# Nanobody mutations at the GDP-mannose pyrophosphatase interface

The target is GDP-mannose pyrophosphatase from Gemmatimonadota.

Target sequence: MIRHSGAAAVLPVLSGEDSPDPQILLVHQYRYATGGYIYEVPAGRPDSPGEDWEVCARRELEEETGLRAGRLRYLTAIYTTPGFTDERIHLFLATDLTPGATSRDTDEFMELEPMPISRALAMIRDGEISDAKTICTLLYVAVFVFGR

Starting nanobody, numbered sequentially: EVQLQASGGGFVQPGGSLRLSCAASGYTSSRYSIGWFRQAPGKEREFVSAITGRSGGTTYYADSVKGRFTISRDNSKNTVYLQMNSLRAEDTATYYCAPGLLSLSGELIPLENYWGQGTQVTVSS

Predicted complex (target, then binder):
């Protein structure tokens, strides 16, 4: 078993939280392991042992998107590959987004892609979204939060 | 948290001009765009113009304002401007500035519930 500190992942909601088709935000970035660009929710590991998962989630959100969550809701935790590692990813939903300060991470190429959740779900179905934490977060929120 | 404050509205005759300001309380991130929206009484809020957050900022305009309105940014003042020329009665609305993200189609998706105080523009005939 490979030991891992874990991570936080956050699905940001830009608008329409109470609509039938809310606008959500994904990151589209290059990953050498996949050989191409993939769609992901914002995510990252704690800066230090014992960092609170909500603090980690808020920090990773702002670092990757420039946005702050007005409201952050804990959803669930998932194991990634329990046959190889004990890594868990804590999943969050961020709403009431507000603009944050200038990002200083200009050397990483990633693009922010807002889309309706119906588009994201179709992309899962069609194989355009293949990242596990992203699929889990999108499906969890679609079913249990948005009631789809 | 960065606050955006719209100002510069007023009363103007048809054919006149106004310049609106969207002042940020501090640095903004290059990750999101700043845009102008407007809402007339009894109508839904509509997109007017946007400028991207990166240096050299790309500008976008609704068809109804192209050629009459110009969006610009002054980074030294953390302020985005909307120069409105050749104003018409149809431009009467409350104008809001807001952060947002550009979709693949070039539509600015604003942050929900980030609609601070607007500034009233009234074009009287």
């Amino acid at each position: 078993m490979i030991r891992h500190s874990g991570a936080a992942a956050v699905l940001p909601v830009l608008s329409g939280e109470d609509s039938p088709d809310p606008q959500i935000l994904l990151v589209h970035q290059y990953r050498y392991a996949t050989g191409g660009y993939i769609y992901e929710v914002p995510a990252g590991r704690p800066d230090s042992p014992g960092e609170d998962w909500e603090v980690c989630a808020r920090r990773e959100l702002e670092e990757e998107t420039g946005l702050r969550a007005g409201r952050l809701r804990y959803l669930t935790a998932i194991y990634t590959t329990p046959g190889f590692t004990d890594e868990r990813i804590h999943l969050f939903l961020a709403t009431d987004l507000t603009p944050g300060a200038t990002s200083r991470d200009t050397d990483e190429f990633m693009e922010l892609e807002p889309m309706p959740i119906s588009r994201a779900l179709a992309m899962i179905r069609d194989g355009e979204i293949s990242d596990a934490k992203t699929i889990c977060t999108l499906l969890y929120v679609a079913v249990f939060v948005f009631g789809r | 948290e960065v606050q955006l404050q719209a100002s510069g509205g007023g009363f103007v005759q048809p054919g006149g001009s106004l310049r609106l300001s969207c002042a940020a309380s501090g640095y903004t991130s290059s990750r999101y765009s700043i845009g102008w929206f407007r809402q007339a009484p009894g109508k839904e809020r509509e997109f007017v113009s946007a400028i991207t957050g990166r240096s050299g900022g790309t500008t976008y305009y609704a068809d109804s304002v192209k050629g009459r309105f110009t969006i610009s940014r002054d980074n030294s003042k953390n302020t985005v401007y909307l120069q409105m020329n050749s104003l018409r009665a149809e431009d009467t609305a409350t104008y809001y500035c807001a952060p947002g993200l550009l979709s693949l189609s070039g539509e600015l998706i604003p942050l929900e519930n980030y609609w601070g105080q607007g500034t009233q523009v009234t074009v009287s005939s």

All structures and effects below are model predictions, untested by experiment.

## p.Arg54Lys/p.Leu102Val

This pair gives a predicted gain and becomes the reference. In the binder's CDR2, Arg54 has no stable partner, whereas Lys54 rests against target Thr106 and forms a salt bridge with Glu111. In CDR3, Leu102 grazes target Leu112 and Pro114, and valine only Pro114. The new charge pair is the likelier explanation, although neither mutation is tried alone.

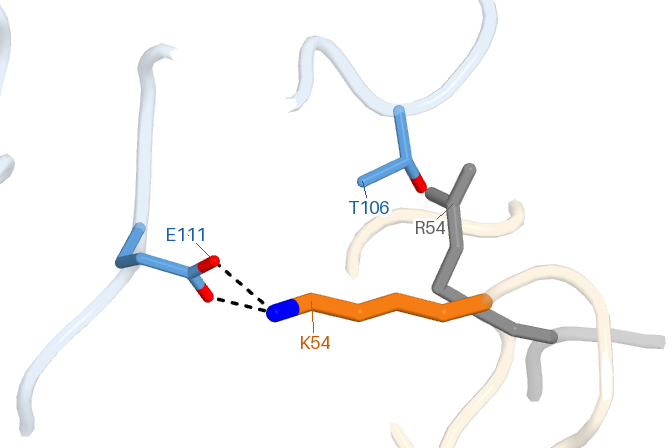
p.Arg54Lys near target Thr106 and Glu111, with the old side chain gray, the new one orange and target residues blue. Here and below, any dashes link polar atoms that lie close in one sampled model; a bond that most other predictions lack is treated as absent in the text.

## p.Tyr32Phe/p.Leu104Pro

Predicted affinity decreases sharply. Phe32 in CDR1 keeps tyrosine's packing against target Gly66, Leu67 and Pro99 but, lacking a hydroxyl, loses the hydrogen bond to Gly100's backbone. Pro104 in CDR3 touches target Glu113, as leucine does. The backbone hydrogen bond between binder Val2 and target Pro99 also disappears.

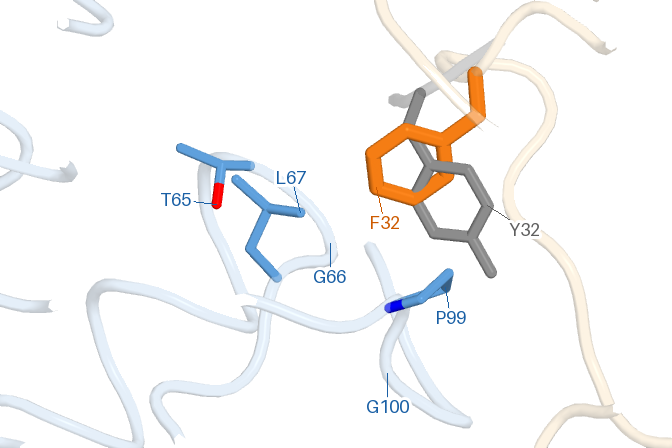
p.Tyr32Phe beside target Gly66, Leu67, Pro99 and Gly100.

## p.Ser30Asn/p.Leu111Trp

The predicted loss is large, and the variant cannot be placed reliably. In the reference, Ser30 in CDR1 hydrogen-bonds to target Thr106, while Leu111 in CDR3 lies against target Leu67, Leu97, Thr98 and Pro99. Tryptophan may be too bulky for that mostly nonpolar patch, but its new contacts are unknown.

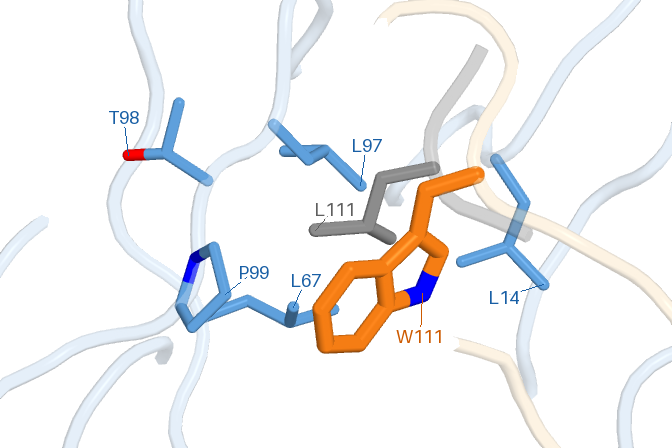
p.Leu111Trp with target Leu14, Leu67, Leu97, Thr98 and Pro99.

## p.Leu101Glu/p.Leu104Ile

These mutations are predicted to weaken binding greatly, leaving no trustworthy binding geometry. Leu101 in CDR3 normally nestles among target Leu14, Leu25, Leu112 and Pro114. Burying a carboxylate there would probably cost more than exchanging leucine for its isomer beside target Glu113.

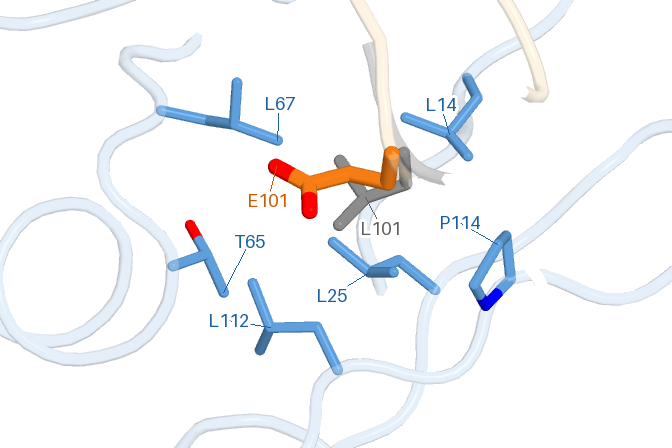
p.Leu101Glu among target Leu14, Leu25, Leu112 and Pro114.

## p.Arg31Tyr/p.Leu111Asn

The predicted effect is strongly negative, again with an uncertain pose. The reference's Arg31 in CDR1 runs along target Glu64, Thr65 and Gly66 and hydrogen-bonds to Asp105's backbone. Tyrosine removes a positive charge from acidic surroundings, while asparagine brings a polar amide to Leu111's greasy patch. Either could be responsible.

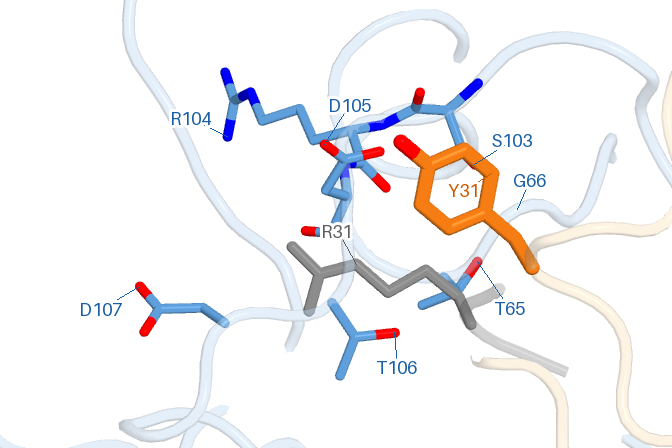
p.Arg31Tyr, laid onto the earlier design's pose, near target Thr65, Gly66 and Asp105.

## p.Ser29Thr/p.Ser30Leu

The modelled interaction gets weaker. These CDR1 serines hydrogen-bond to target Ser103 and Thr106, respectively. Thr29 merely brushes Ser103, and Leu30 finds no lasting partner. Small polar side chains seem to suit this polar target loop.

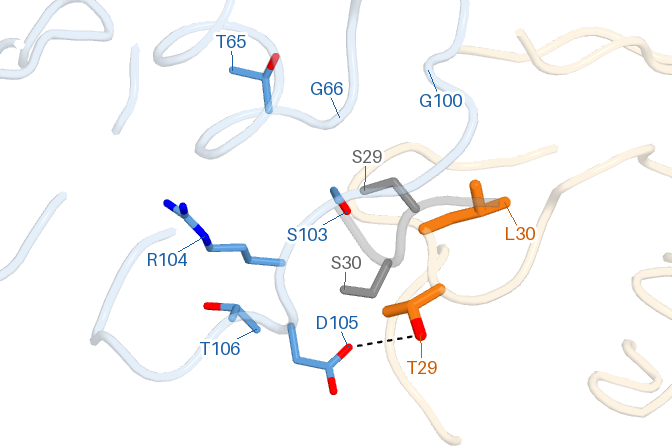
p.Ser29Thr/p.Ser30Leu facing the target loop from Ser103 to Thr106.

## p.Tyr32Arg/p.Val102Met

A large predicted loss follows. Arg32 hydrogen-bonds to target Gly66's backbone and still touches Pro99, but gives up tyrosine's Leu67 packing and Gly100 bond. Met102 only skims target Leu112 and Pro114. Binder Arg31 gains a salt bridge with target Asp105, apparently too little compensation, and binder Val2 loses its backbone bond.

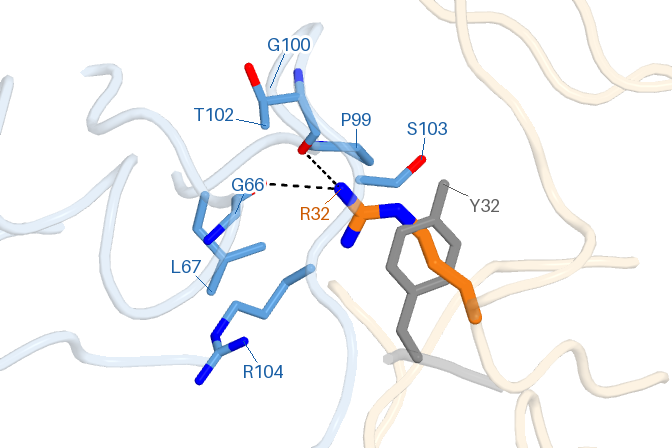
p.Tyr32Arg near target Gly66, Pro99 and Gly100, with the old binder laid onto the new pose.

## p.Arg31Phe/p.Tyr114Met

Predicted affinity decreases steeply. Phe31 trades arginine's contacts with target Glu64 to Gly66 and Asp105 for packing against Leu112. At the end of CDR3, Met114 retains tyrosine's contact with target Pro99 and adds Thr98. Losing arginine's network looks more damaging, though the binder's Val2 bond goes too.

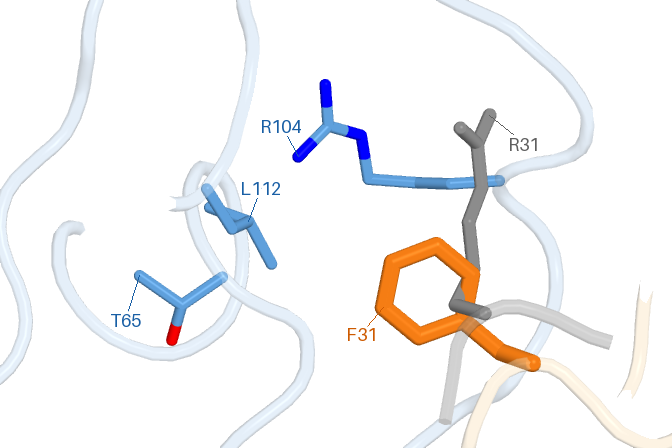
p.Arg31Phe near target Thr65, Arg104 and Leu112, with the old binder laid onto the new pose.

## p.Tyr32Phe/p.Glu112Trp

Here the modelled interaction gets much weaker. Phe32 again lacks the bond to target Gly100. Glu112 in CDR3 pairs backbone to backbone with target Leu14, touches Ser15 and hydrogen-bonds to Gly16's backbone; tryptophan maintains none of this. Polar attachments are thus lost in both binder loops.

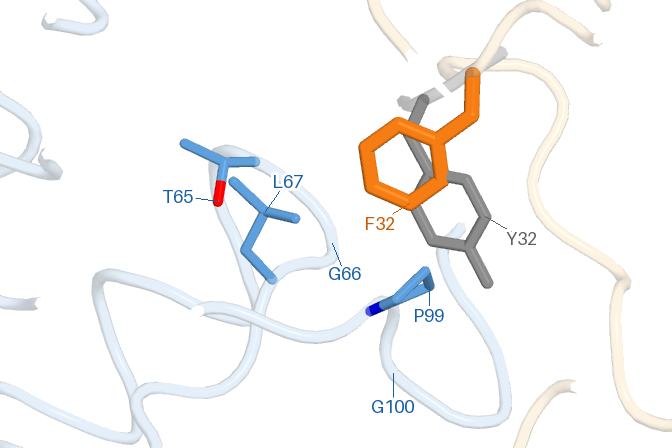
p.Tyr32Phe alongside target Gly66, Leu67, Pro99 and Gly100.

## p.Leu101Phe/p.Leu104Ser

Predicted affinity increases, and this variant becomes the reference, retaining Lys54 and Val102. Phe101 keeps leucine's contacts with target Leu14, Leu25, Leu112 and Pro114 and also reaches Leu67, suggesting that it fills the hydrophobic pocket better. Ser104 exchanges packing against target Glu113 for a hydrogen bond to Arg119. Binder Arg31 also gains a bond to target Glu63's backbone, while Tyr32 lets go of target Leu67. Either mutation, or both, may help.

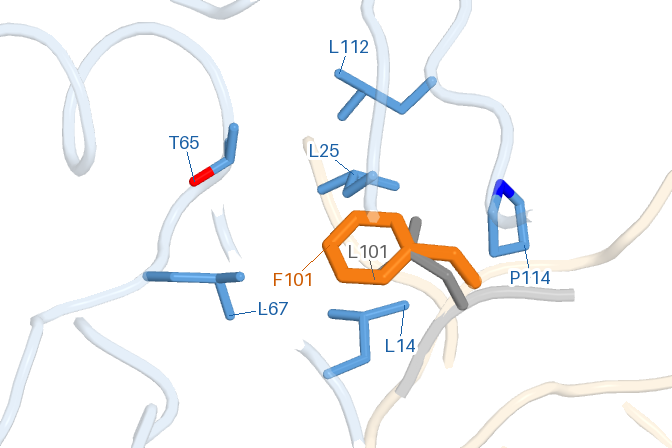
p.Leu101Phe among target Leu14, Leu25, Leu67, Leu112 and Pro114.

## p.Arg31Lys/p.Tyr32Phe

The predicted effect is negative. Lys31 stays positive but hydrogen-bonds to target Glu64's backbone instead of Glu63's, and no longer reaches Gly66 or Thr106. Phe32 picks up target Leu67 while losing the Gly100 bond. Binder Val2's backbone bond is again absent.

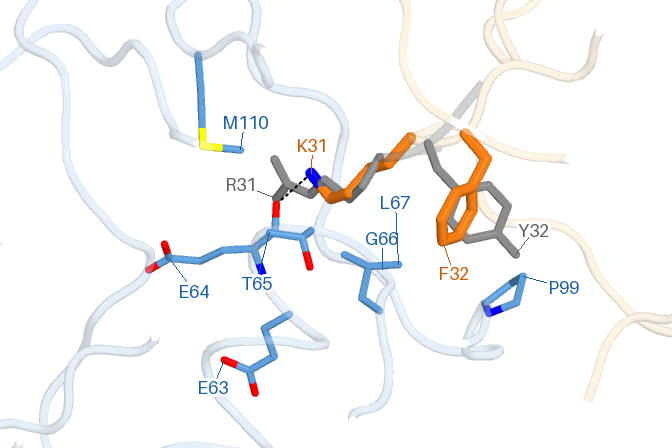
p.Arg31Lys/p.Tyr32Phe near target Glu63 to Leu67 and Pro99.

## p.Tyr32Phe/p.Ile109Val

This combination is predicted to weaken binding. Val109 in CDR3 preserves isoleucine's contacts with target Gln23 and Pro114 and adds Leu14. Phe32 once more touches target Leu67 but forfeits the Gly100 bond, making the missing hydroxyl the stronger suspect.

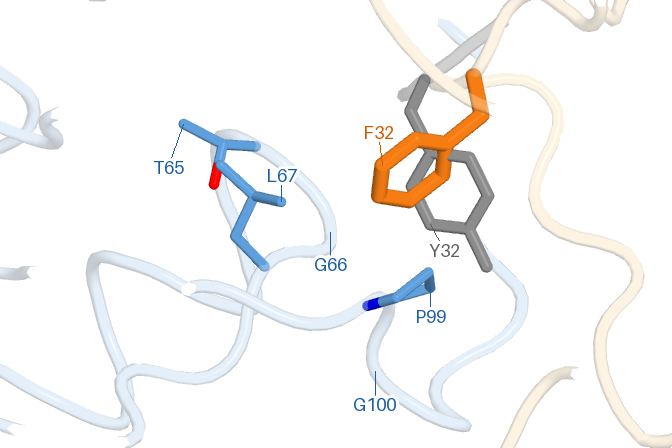
p.Tyr32Phe next to target Gly66, Leu67, Pro99 and Gly100.

## p.Arg31His/p.Phe101Trp

The result is a large predicted loss, which the contacts do not readily explain. His31 loses target Glu63 and Gly66 but hydrogen-bonds to Ser103 and Glu64's backbone. Trp101 touches the same pocket residues as phenylalanine. Reduced positive charge or an overfilled pocket are both possible causes.

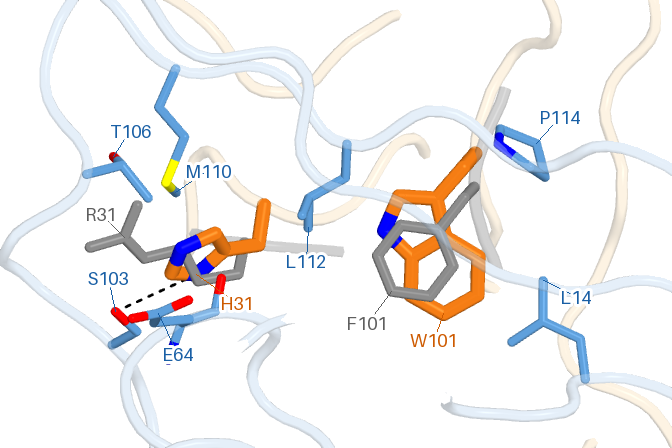
p.Arg31His/p.Phe101Trp with target Leu14, Glu64, Ser103, Leu112 and Pro114.

## p.Arg31Lys/p.Ile109Val

Predicted affinity is essentially unchanged, so the reference stays. Lys31 lies along target Glu64 to Gly66 without arginine's Glu63 bond, and Val109 again adds target Leu14. Since these mutations are tolerated together, p.Tyr32Phe probably explains the earlier predicted losses with each.

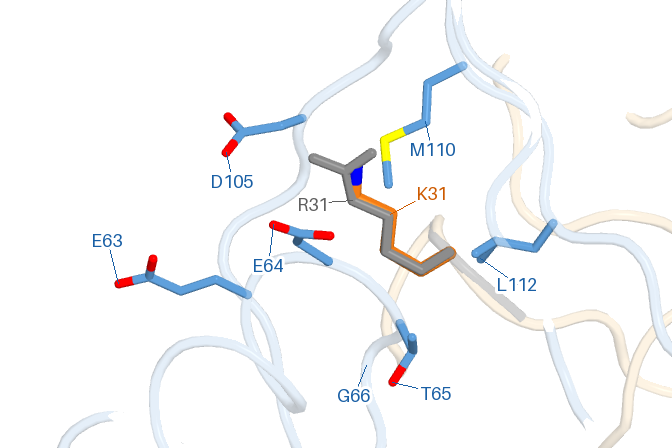
p.Arg31Lys beside target Glu63, Glu64, Thr65 and Gly66.

## p.Pro110Ser/p.Leu111Tyr

The modelled interaction becomes far weaker. Ser110 in CDR3, like proline, hardly reaches target Leu14 and Ser15. Tyr111 keeps target Leu67 but swaps Leu97 and Thr98 for Leu14 and Pro99, and binder Val2's backbone bond breaks. The ring may fit leucine's site poorly, although removing proline could also loosen the loop.

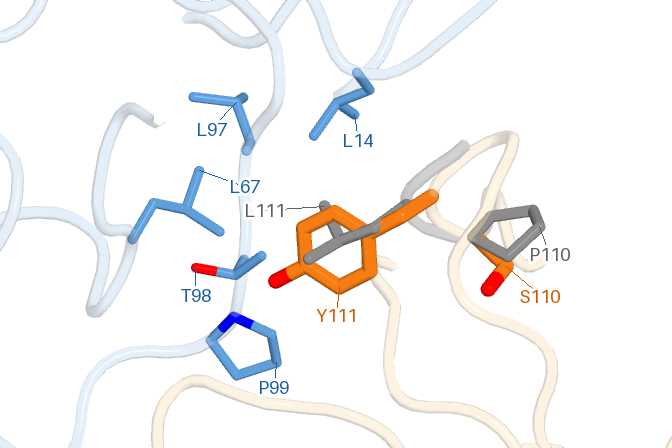
p.Pro110Ser/p.Leu111Tyr near target Leu14, Leu67 and Leu97 to Pro99.

## p.Tyr27Phe/p.Ile109Val

This step brings a predicted loss. Tyr27 in CDR1 lightly touches target Gly100 to Thr102, whereas phenylalanine settles against Pro99, and binder Val2 loses its bond to that residue. Val109 adds target Leu14 as before. Its earlier tolerance points tentatively to p.Tyr27Phe.

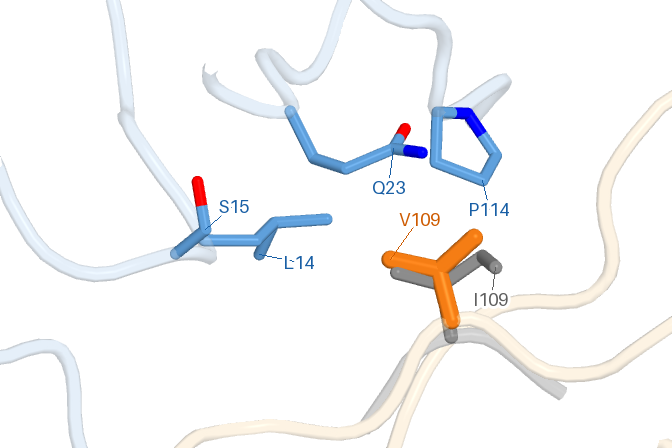
p.Ile109Val with target Leu14, Ser15, Gln23 and Pro114.

## p.Ser29Lys/p.Pro99Tyr

The predicted effect is strongly negative. Lys29 exchanges serine's glancing contacts with target Gly66, Gly100 and Thr102 for one with Asp105. In CDR3, Tyr99 touches target Pro99, just as the binder's proline does. Binder Ser104 gains bonds to target Glu113, but Val2 and Arg31 lose theirs to the target backbone, perhaps because the larger residues shift the binder.

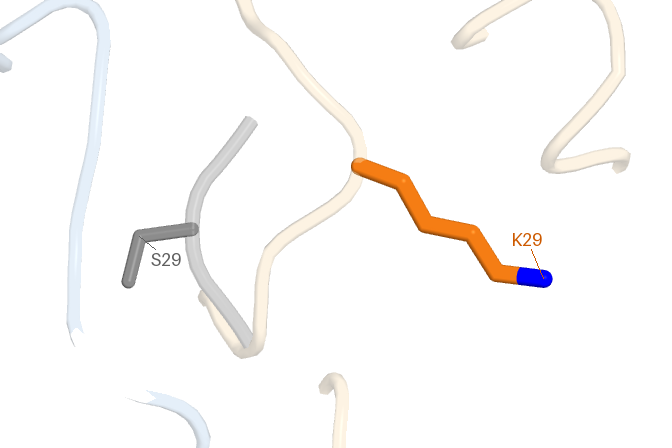
p.Ser29Lys, with the old binder laid onto the new pose and no target residue close enough to draw.

## What this target wants from a binder

The best design carries p.Arg54Lys/p.Leu101Phe/p.Leu102Val/p.Leu104Ser. It shows a large predicted gain over the start and a confidently modelled interface.

Final sequence: EVQLQASGGGFVQPGGSLRLSCAASGYTSSRYSIGWFRQAPGKEREFVSAITGKSGGTTYYADSVKGRFTISRDNSKNTVYLQMNSLRAEDTATYYCAPGFVSSSGELIPLENYWGQGTQVTVSS

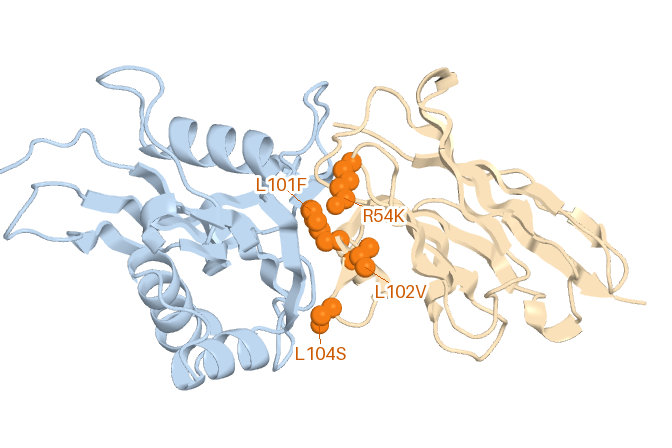
The final complex, with the target pale blue, the binder pale orange and side chains differing from the start as orange spheres.

The predictions favor a hydrophobic CDR3 core: Phe101 in the pocket lined by target Leu14, Leu25, Leu67, Leu112 and Pro114, Leu111 against target Leu67, Leu97 and Thr98, and isoleucine or valine at binder position 109.

Around it, they favor Tyr32 with its hydroxyl for target Gly100, arginine or lysine at 31 beside target Glu64, Glu112 for target Leu14 to Gly16, and Ser104 for target Arg119. Lys54 retains its contact with target Thr106, though its salt bridge is not evident in the final model. Binder Val2's backbone bond to target Pro99 is worth preserving, since many variants with predicted losses lack it.

They disfavor rings at binder position 31, replacing Tyr32, glutamate or tryptophan at 101, aromatic or polar residues at 111, and enlarging Ser29 or Ser30. Because all mutations come in pairs, these individual preferences remain inferences.